Q: The target is a HigA family addiction module antidote protein from an Omnitrophica bacterium, possibly a single domain of it: MNEKMHPGELLLEELLERGYIPNDFAEQFGLDPQVVLDLCKKESSIDSDLADKLAASLGTSSALWMNLQKSFDEKRMPGDIGC

The starting antibody Fv, numbered sequentially along each chain, is: VH: QVQLPESGPRLVKPSETLSLTCSVSGESVDNIRVIWTWIRQHPGKGLEWIGNIFFDVPLGYSPSLKTRLTISIDTSKNQFYLRLNSATAADTAVYYCARQHQIRSESGPATVVIDVWGQGTTVTVSS VL: DIVMTQSPLSLPVTPGEPASISCRSSQSLVNRLGYNRLDWYLQKPGQSPQLLIYLARNRFSGVPDRFSGSGSGTYFTLKISRVEAEDVGVYYCMQNLHLPHTFGQGTKVEIK

Co-folded model of the target and the binder:
Amino acid sequence: MNEKMHPGELLLEELLERGYIPNDFAEQFGLDPQVVLDLCKKESSIDSDLADKLAASLGTSSALWMNLQKSFDEKRMPGDIGC
Amino acid sequence: QVQLPESGPRLVKPSETLSLTCSVSGESVDNIRVIWTWIRQHPGKGLEWIGNIFFDVPLGYSPSLKTRLTISIDTSKNQFYLRLNSATAADTAVYYCARQHQIRSESGPATVVIDVWGQGTTVTVSS
Amino acid sequence: DIVMTQSPLSLPVTPGEPASISCRSSQSLVNRLGYNRLDWYLQKPGQSPQLLIYLARNRFSGVPDRFSGSGSGTYFTLKISRVEAEDVGVYYCMQNLHLPHTFGQGTKVEIK
Repeated sequence: MNEKMHPGELLLEELLERGYIPNDFAEQFGLDPQVVLDLCKKESSIDSDLADKLAASLGTSSALWMNLQKSFDEKRMPGDIGC
Repeated sequence: QVQLPESGPRLVKPSETLSLTCSVSGESVDNIRVIWTWIRQHPGKGLEWIGNIFFDVPLGYSPSLKTRLTISIDTSKNQFYLRLNSATAADTAVYYCARQHQIRSESGPATVVIDVWGQGTTVTVSS
Repeated sequence: DIVMTQSPLSLPVTPGEPASISCRSSQSLVNRLGYNRLDWYLQKPGQSPQLLIYLARNRFSGVPDRFSGSGSGTYFTLKISRVEAEDVGVYYCMQNLHLPHTFGQGTKVEIK
């Protein structure tokens, strides 16, 4: 968490722990498979709507996802430019 | 129906790169319902998970290998690869590629298992 | 890493008799859905491993019903009700709860 984890990294960990492959998770819980895939690839961000859907599907809080996204975005803010 | 023959050099010199290919037949290597995996077995010892890849995203590498390890996919050749830099004698093993697939029992939960294994290829790291 | 410990490491058996193999994990294998993330594999002589049991107690397709799995948390058992000659080989438990996935040391079953 303290190492600026992308929300997609946590999603992958939670899916594997439950025995899901991302596409099959999306289909089972009525999520867009491409949205789930893009997040797992760290190519997109979580907004509040997606956070609510993930929370409902995984039994987590929406705040977990929003806080993780916010923490990740703060790493990319103008005082933290690496490459 | 799905087959996973491994191929690559059987002898690798110390400090060189160990490179193996898994040629996938009977399904597409970019199947988004499958996780591709490398596992090895040292002489006279048990099985060791090396790492896996979903689509084109490595999901995890063995901590003891991860600084030297790359797993990748080539969709045009329908293959996935193991690259292990700076080989040592400790890397001598039989290497398996394998498929992880979600399965579901009639009354049980869905889960991910290793349901297809390649035949294995022996790699010796020696001068 | 989750350490998997099998017992016994060598198991000579008489055909027609039962066999039992245990597997212990260094931490609970129960996932957030309440399922034990423990699989059993058999590697017959000269062959690649093959899946026998998943989620501690479910037989994989095509596996004879003389094989059964049980246990929960940190202690698991694979049983063969009546051993046949084709059952010889090395049996492995594997946890897939957390990366890195880890195997037990193996139990070699052979006819005495």

A: All structures and outcomes here are predictions from a model, and real binding may differ.

Q: What do heavy-chain I32G and light-chain R32S do? In CDR-H1, I32 rests on target N23. In CDR-L1, R32 contacts target E17 and pairs with E14, but lies near the like-charged R18.

A: The modelled interface improves, making this the best design so far, on which further mutants are built. G32 hydrogen-bonds to target N23, backbone to backbone. S32 gives up the salt bridge but adds a hydrogen bond to target E17, and may relieve repulsion from R18. Either mutation could be responsible.

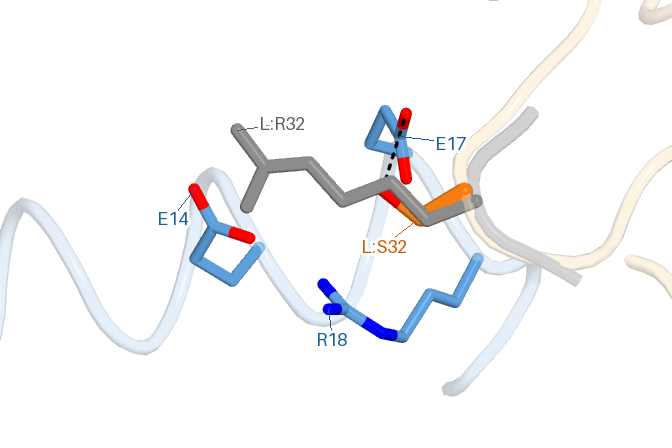
Light-chain R32S beside target E14, E17 and R18, with the old side chain gray, the new one orange and target residues blue. Only one of the repeated predictions is pictured each time, with dashes for its possible hydrogen bonds; some don't hold up in repeat predictions, and the text doesn't count them.

Q: What about heavy-chain G32R, V34W and F55M? G32 bonds to target N23, V34 grazes I21, and F55 in CDR-H2 leans on L37.

A: Little change is expected, so they are not kept. R32 trades the backbone bond for a hydrogen bond to target Q34, W34 finds no lasting partner, and M55 only brushes L37. Gains and losses may cancel.

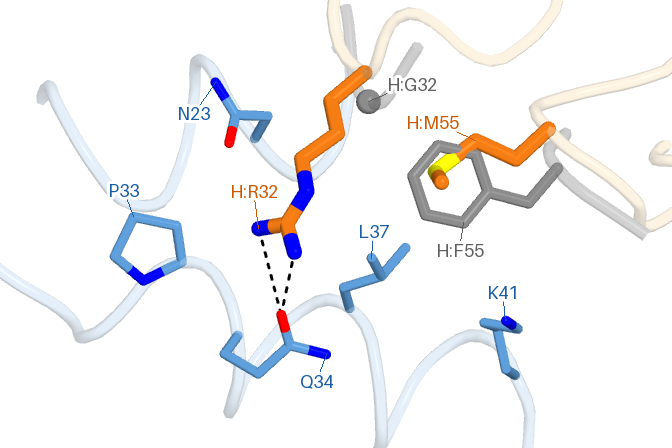
Heavy-chain G32R and F55M near target N23, Q34 and L37.

Q: And heavy-chain F55V with A110P? F55 contacts target L37, while A110 in CDR-H3 skims R18 and G19.

A: The modelled interface holds level, and neither is retained. P110 settles against target Y20 while V55 largely loses L37, perhaps an even exchange.

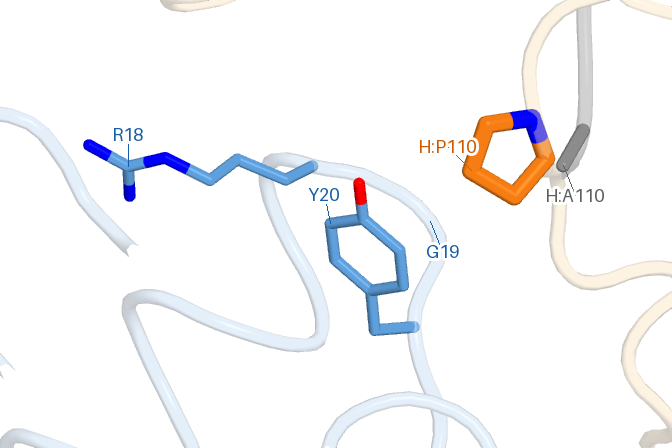
Heavy-chain A110P by target R18, G19 and Y20.

Q: Next are heavy-chain L59V and T111I with light-chain S32K and L97Q. L59 touches target L12, T111 grazes G19, S32 bonds to E17, and L97 in CDR-L3 rests against E17.

A: These are expected to hurt badly. V59 keeps target L12 and I111 meets G19. K32 pairs with target E14, but loses the E17 bonds and puts positive charge near R18, while Q97 nearly lets go of E17. A looser hold on that glutamate is a plausible cause.

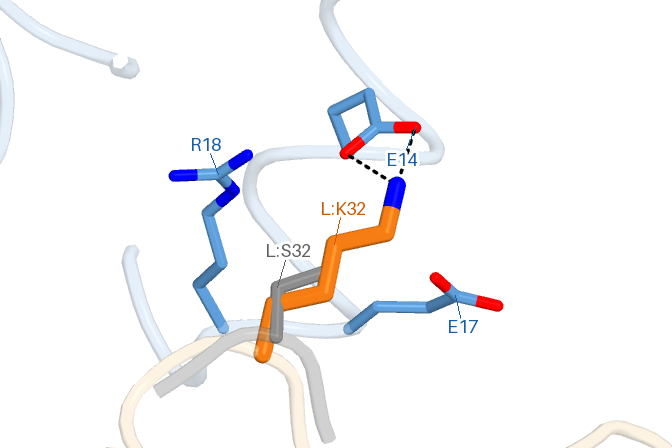
Light-chain S32K near target E14, E17 and R18.

Q: How do heavy-chain R33Y and V112R fare with light-chain L33Y and L97K? R33 forms salt bridges with target D24 and E27, V112 covers G19 through I21, L33 meets R18, and L97 meets E17.

A: The modelled interface deteriorates sharply. No reliable arrangement of the complex emerges, so contacts cannot say which mutation is to blame.

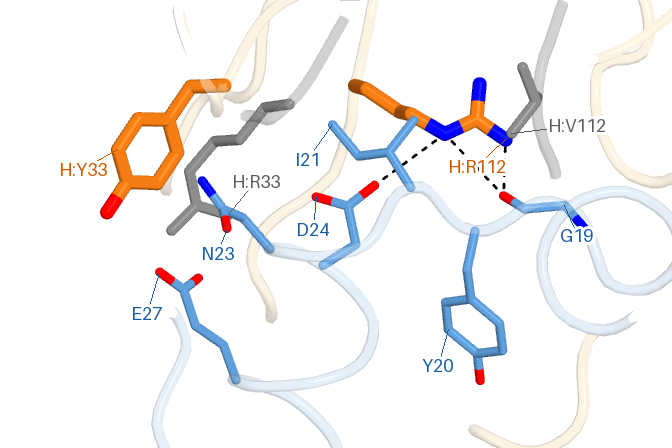
Heavy-chain R33Y and V112R, with target G19, Y20, I21, D24 and E27.

Q: What follows from heavy-chain I35V and Q100N with light-chain N31F? I35 contacts target I21, Q100 hardly reaches it, and N31 hydrogen-bonds to the backbone of E17.

A: The combination is expected to hurt. V35 touches target L16 and I21, and N100 stays marginal. F31, whose ring cannot donate a hydrogen bond, disengages, and neighbouring S32 loses its backbone bond to target E17, which may explain the decline.

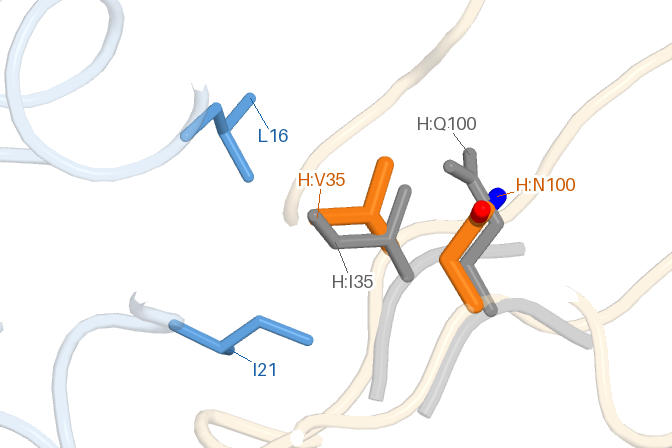
Heavy-chain I35V and Q100N near target L16 and I21.

Q: Consider heavy-chain F54L with light-chain N31L. F54 in CDR-H2 lies across target I21, P22 and L37, and N31 holds E17.

A: There is a large deterioration in the modelled interface, and the antibody shifts. L54 retains only target L37, while L31 ends up against E27 and Q28. Losing a broad ring and a polar anchor together probably unseats it.

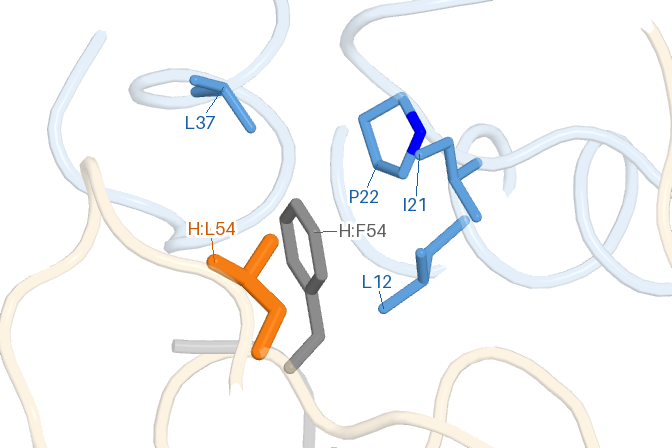
Heavy-chain F54L among target L12, I21, P22 and L37.

Q: What of heavy-chain D56G and light-chain R37Y? D56 forms a salt bridge with target K41, and R37 bonds to the backbone of L16.

A: They are expected to hurt a great deal. Glycine cannot pair with target K41. Y37 bonds to the backbone of target R18 instead, and light-chain N31 loses E17. Either disruption could matter.

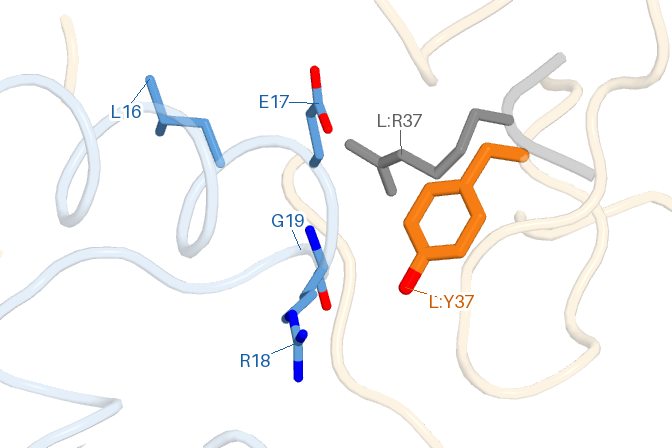
Light-chain R37Y beside target L16 through G19.

Q: Suppose heavy-chain R33N joins light-chain S32R and L33I. R33 pairs with target D24 and E27, S32 bonds to E17, and L33 leans on R18.

A: The modelled interface deteriorates severely. N33 and I33 scarcely reach the target. R32 forms salt bridges with target E14 and E17, but these apparently cannot offset the lost contacts and the nearby charge of R18.

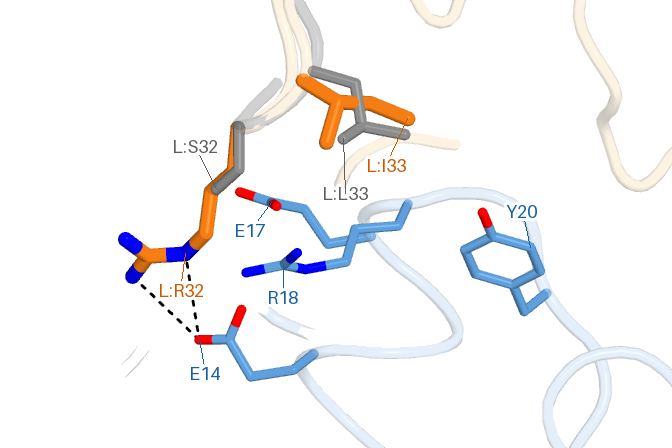
Light-chain S32R and L33I near target E14, E17 and R18.

Q: And heavy-chain R33A with light-chain N31L, replacing the partners of target D24 and E27 and of target E17, respectively?

A: A large loss is expected. A33 makes only glancing contact, L31 has no stable partner, and light-chain S32 loses its bonds to target E17. Nonpolar side chains seem poorly suited to these acidic patches.

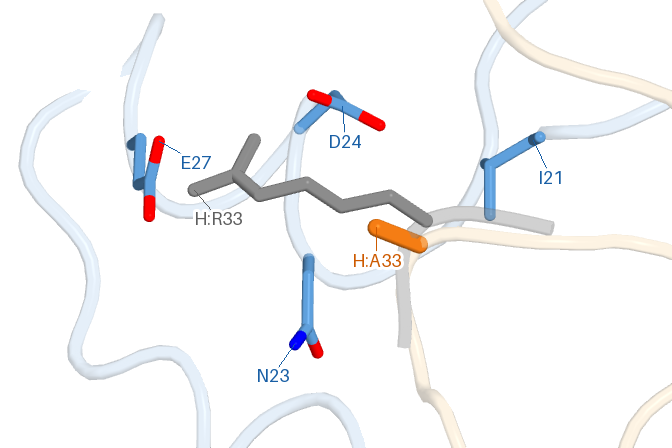
Heavy-chain R33A facing target N23, D24 and E27.

Q: What happens with heavy-chain F55M and V112I? F55 touches target L37, and V112 spans G19, Y20 and I21.

A: The modelled interface is essentially unchanged, so neither is adopted. I112 gains a backbone hydrogen bond to target G19 but loses Y20, and M55 slips from L37. Both positions appear to tolerate a similar hydrophobic residue.

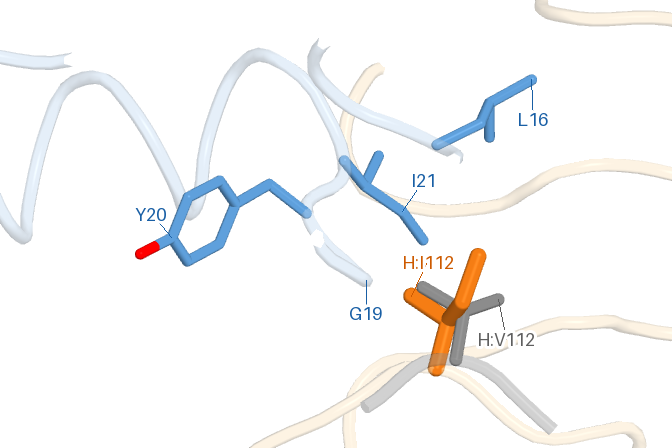
Heavy-chain V112I against target G19, Y20 and I21.

Q: How about light-chain S32G and R37W? S32 bonds to target E17, and R37 to the backbone of L16.

A: This pair is expected to hurt. G32 disengages, and W37 lies over target E17, R18 and G19 without the old hydrogen bond. Added bulk seems a poor substitute for polar contacts here.

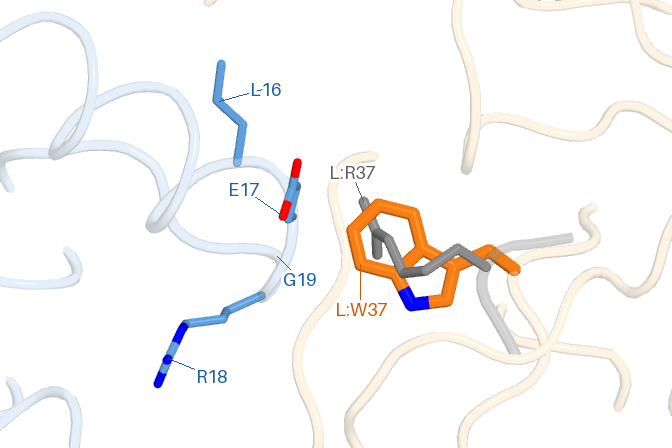
Light-chain R37W alongside target L16 through G19.

Q: Take heavy-chain R33H, V57L, T111S and V112I. R33 pairs with target D24 and E27, V57 touches K41, T111 grazes G19, and V112 covers G19 through I21.

A: The modelled interface improves, and all four pass into the best design so far. H33 hydrogen-bonds to target D24, so salt bridges appear dispensable there. The longer L57 reaches target C40 as well as K41, while S111 and I112 keep similar contacts. Heavy-chain G32 loses its bond to target N23. Wider packing may contribute, but no mutation is isolated.

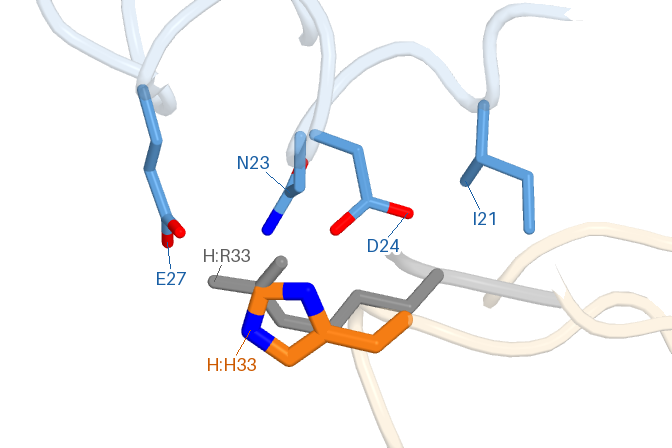
Heavy-chain R33H near target N23, D24 and E27.

Q: What about heavy-chain G32L and light-chain S32T? G32 now only skims target I21 and N23, while S32 bonds to E17 and touches R18.

A: They are expected to make little difference and are left out. L32 rests on target N23, and T32 reproduces serine's contacts, probably because it also carries a small hydroxyl side chain.

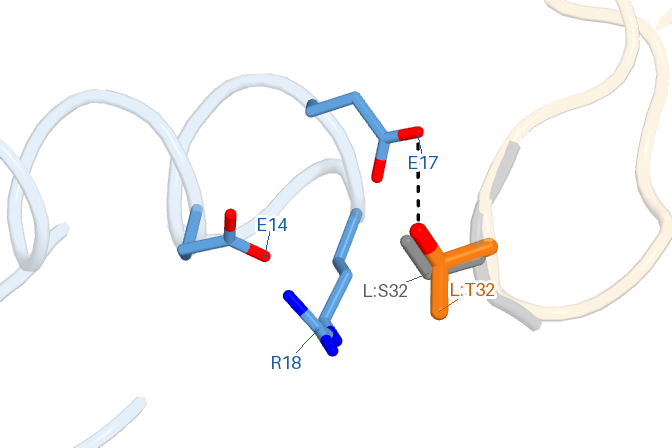
Light-chain S32T beside target E14, E17 and R18.

Q: Now consider heavy-chain D56T and L59H with light-chain N31D and L97M. D56 pairs with target K41, L59 contacts L12 and L16, and N31 and L97 meet E17.

A: Here the modelled interface deteriorates greatly. H59 keeps both target leucines, but the other three disengage, and light-chain S32 loses its bonds to target E17. Threonine lacks the charge for target K41, and aspartate may be repelled by E17.

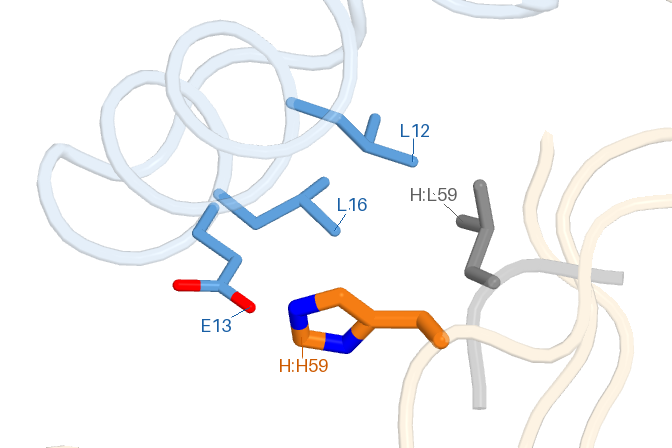
Heavy-chain L59H by target L12, E13 and L16.

Q: How do heavy-chain F54Y and A110Y do with light-chain N31Q? F54 covers target I21 through N23 and L37, A110 skims R18 and G19, and N31 bonds to E17.

A: No real change is expected, and they are set aside. Y54 keeps most of the ring's packing and hydrogen-bonds to target N23. Y110 meets target G19 and Y20 and bonds to Q28. These gains may balance the bonds that light-chain Q31 and S32 no longer make to target E17.

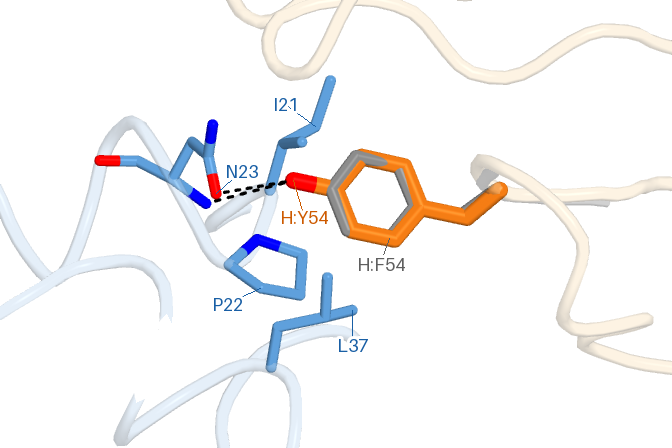
Heavy-chain F54Y with target I21, P22, N23 and L37.

Q: And heavy-chain Q100E, H101V and A110P, all in CDR-H3? The first two positions hardly reach target I21, and A110 grazes R18 and G19.

A: This mutant is expected to help and is kept. P110 sits against target G19 and Y20, while E100 and V101 remain peripheral. Proline may steady the loop, but it brought no net gain alongside F55V, so contacts do not fully explain the result.

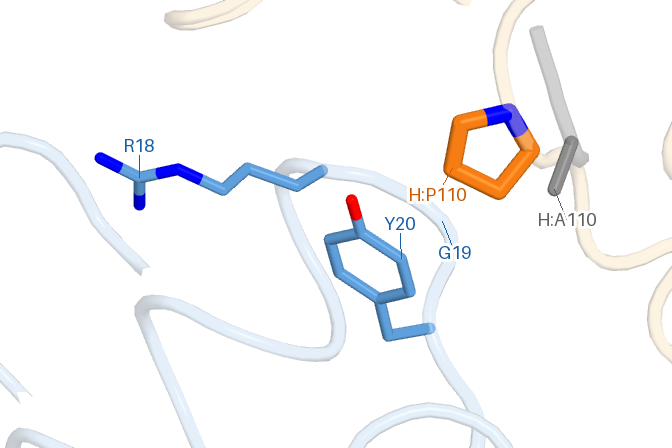
Heavy-chain A110P next to target R18, G19 and Y20.

Q: Which design is best overall?

A: That last mutant, whose modelled interface is confidently placed and greatly improved over the start. It carries heavy-chain I32G, R33H, V57L, Q100E, H101V, A110P, T111S and V112I, plus light-chain R32S: VH: QVQLPESGPRLVKPSETLSLTCSVSGESVDNGHVIWTWIRQHPGKGLEWIGNIFFDLPLGYSPSLKTRLTISIDTSKNQFYLRLNSATAADTAVYYCAREVQIRSESGPPSIVIDVWGQGTTVTVSS VL: DIVMTQSPLSLPVTPGEPASISCRSSQSLVNSLGYNRLDWYLQKPGQSPQLLIYLARNRFSGVPDRFSGSGSGTYFTLKISRVEAEDVGVYYCMQNLHLPHTFGQGTKVEIK

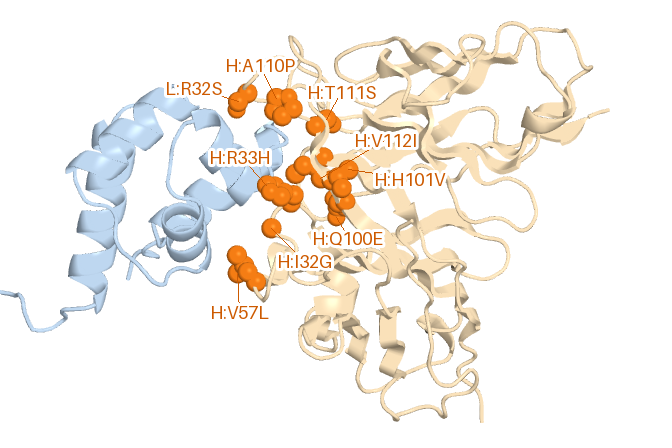
The final complex, target pale blue and antibody pale orange, with side chains that differ from the start as orange spheres.

Q: What does this target want from a binder?

A: The predictions favor hydrophobic cover for target G19 through P22, supplied by heavy-chain I35, P110, I112 and an aromatic ring at 54. Heavy-chain L57 and L59 extend it to target C40, L12 and L16. Beside these, they favor heavy-chain D56 opposite target K41, and histidine or arginine at heavy-chain 33 for target D24.

Around target L16 and E17, they favor light-chain hydrogen bonding from N31, R37 and serine or threonine at 32, supported by packing from L33 and L97. They disfavor positive charge at light-chain 32 near target R18, nonpolar or acidic residues at light-chain 31, and aromatics at light-chain 37. Since every mutant combines mutations, these single-position preferences remain inferences.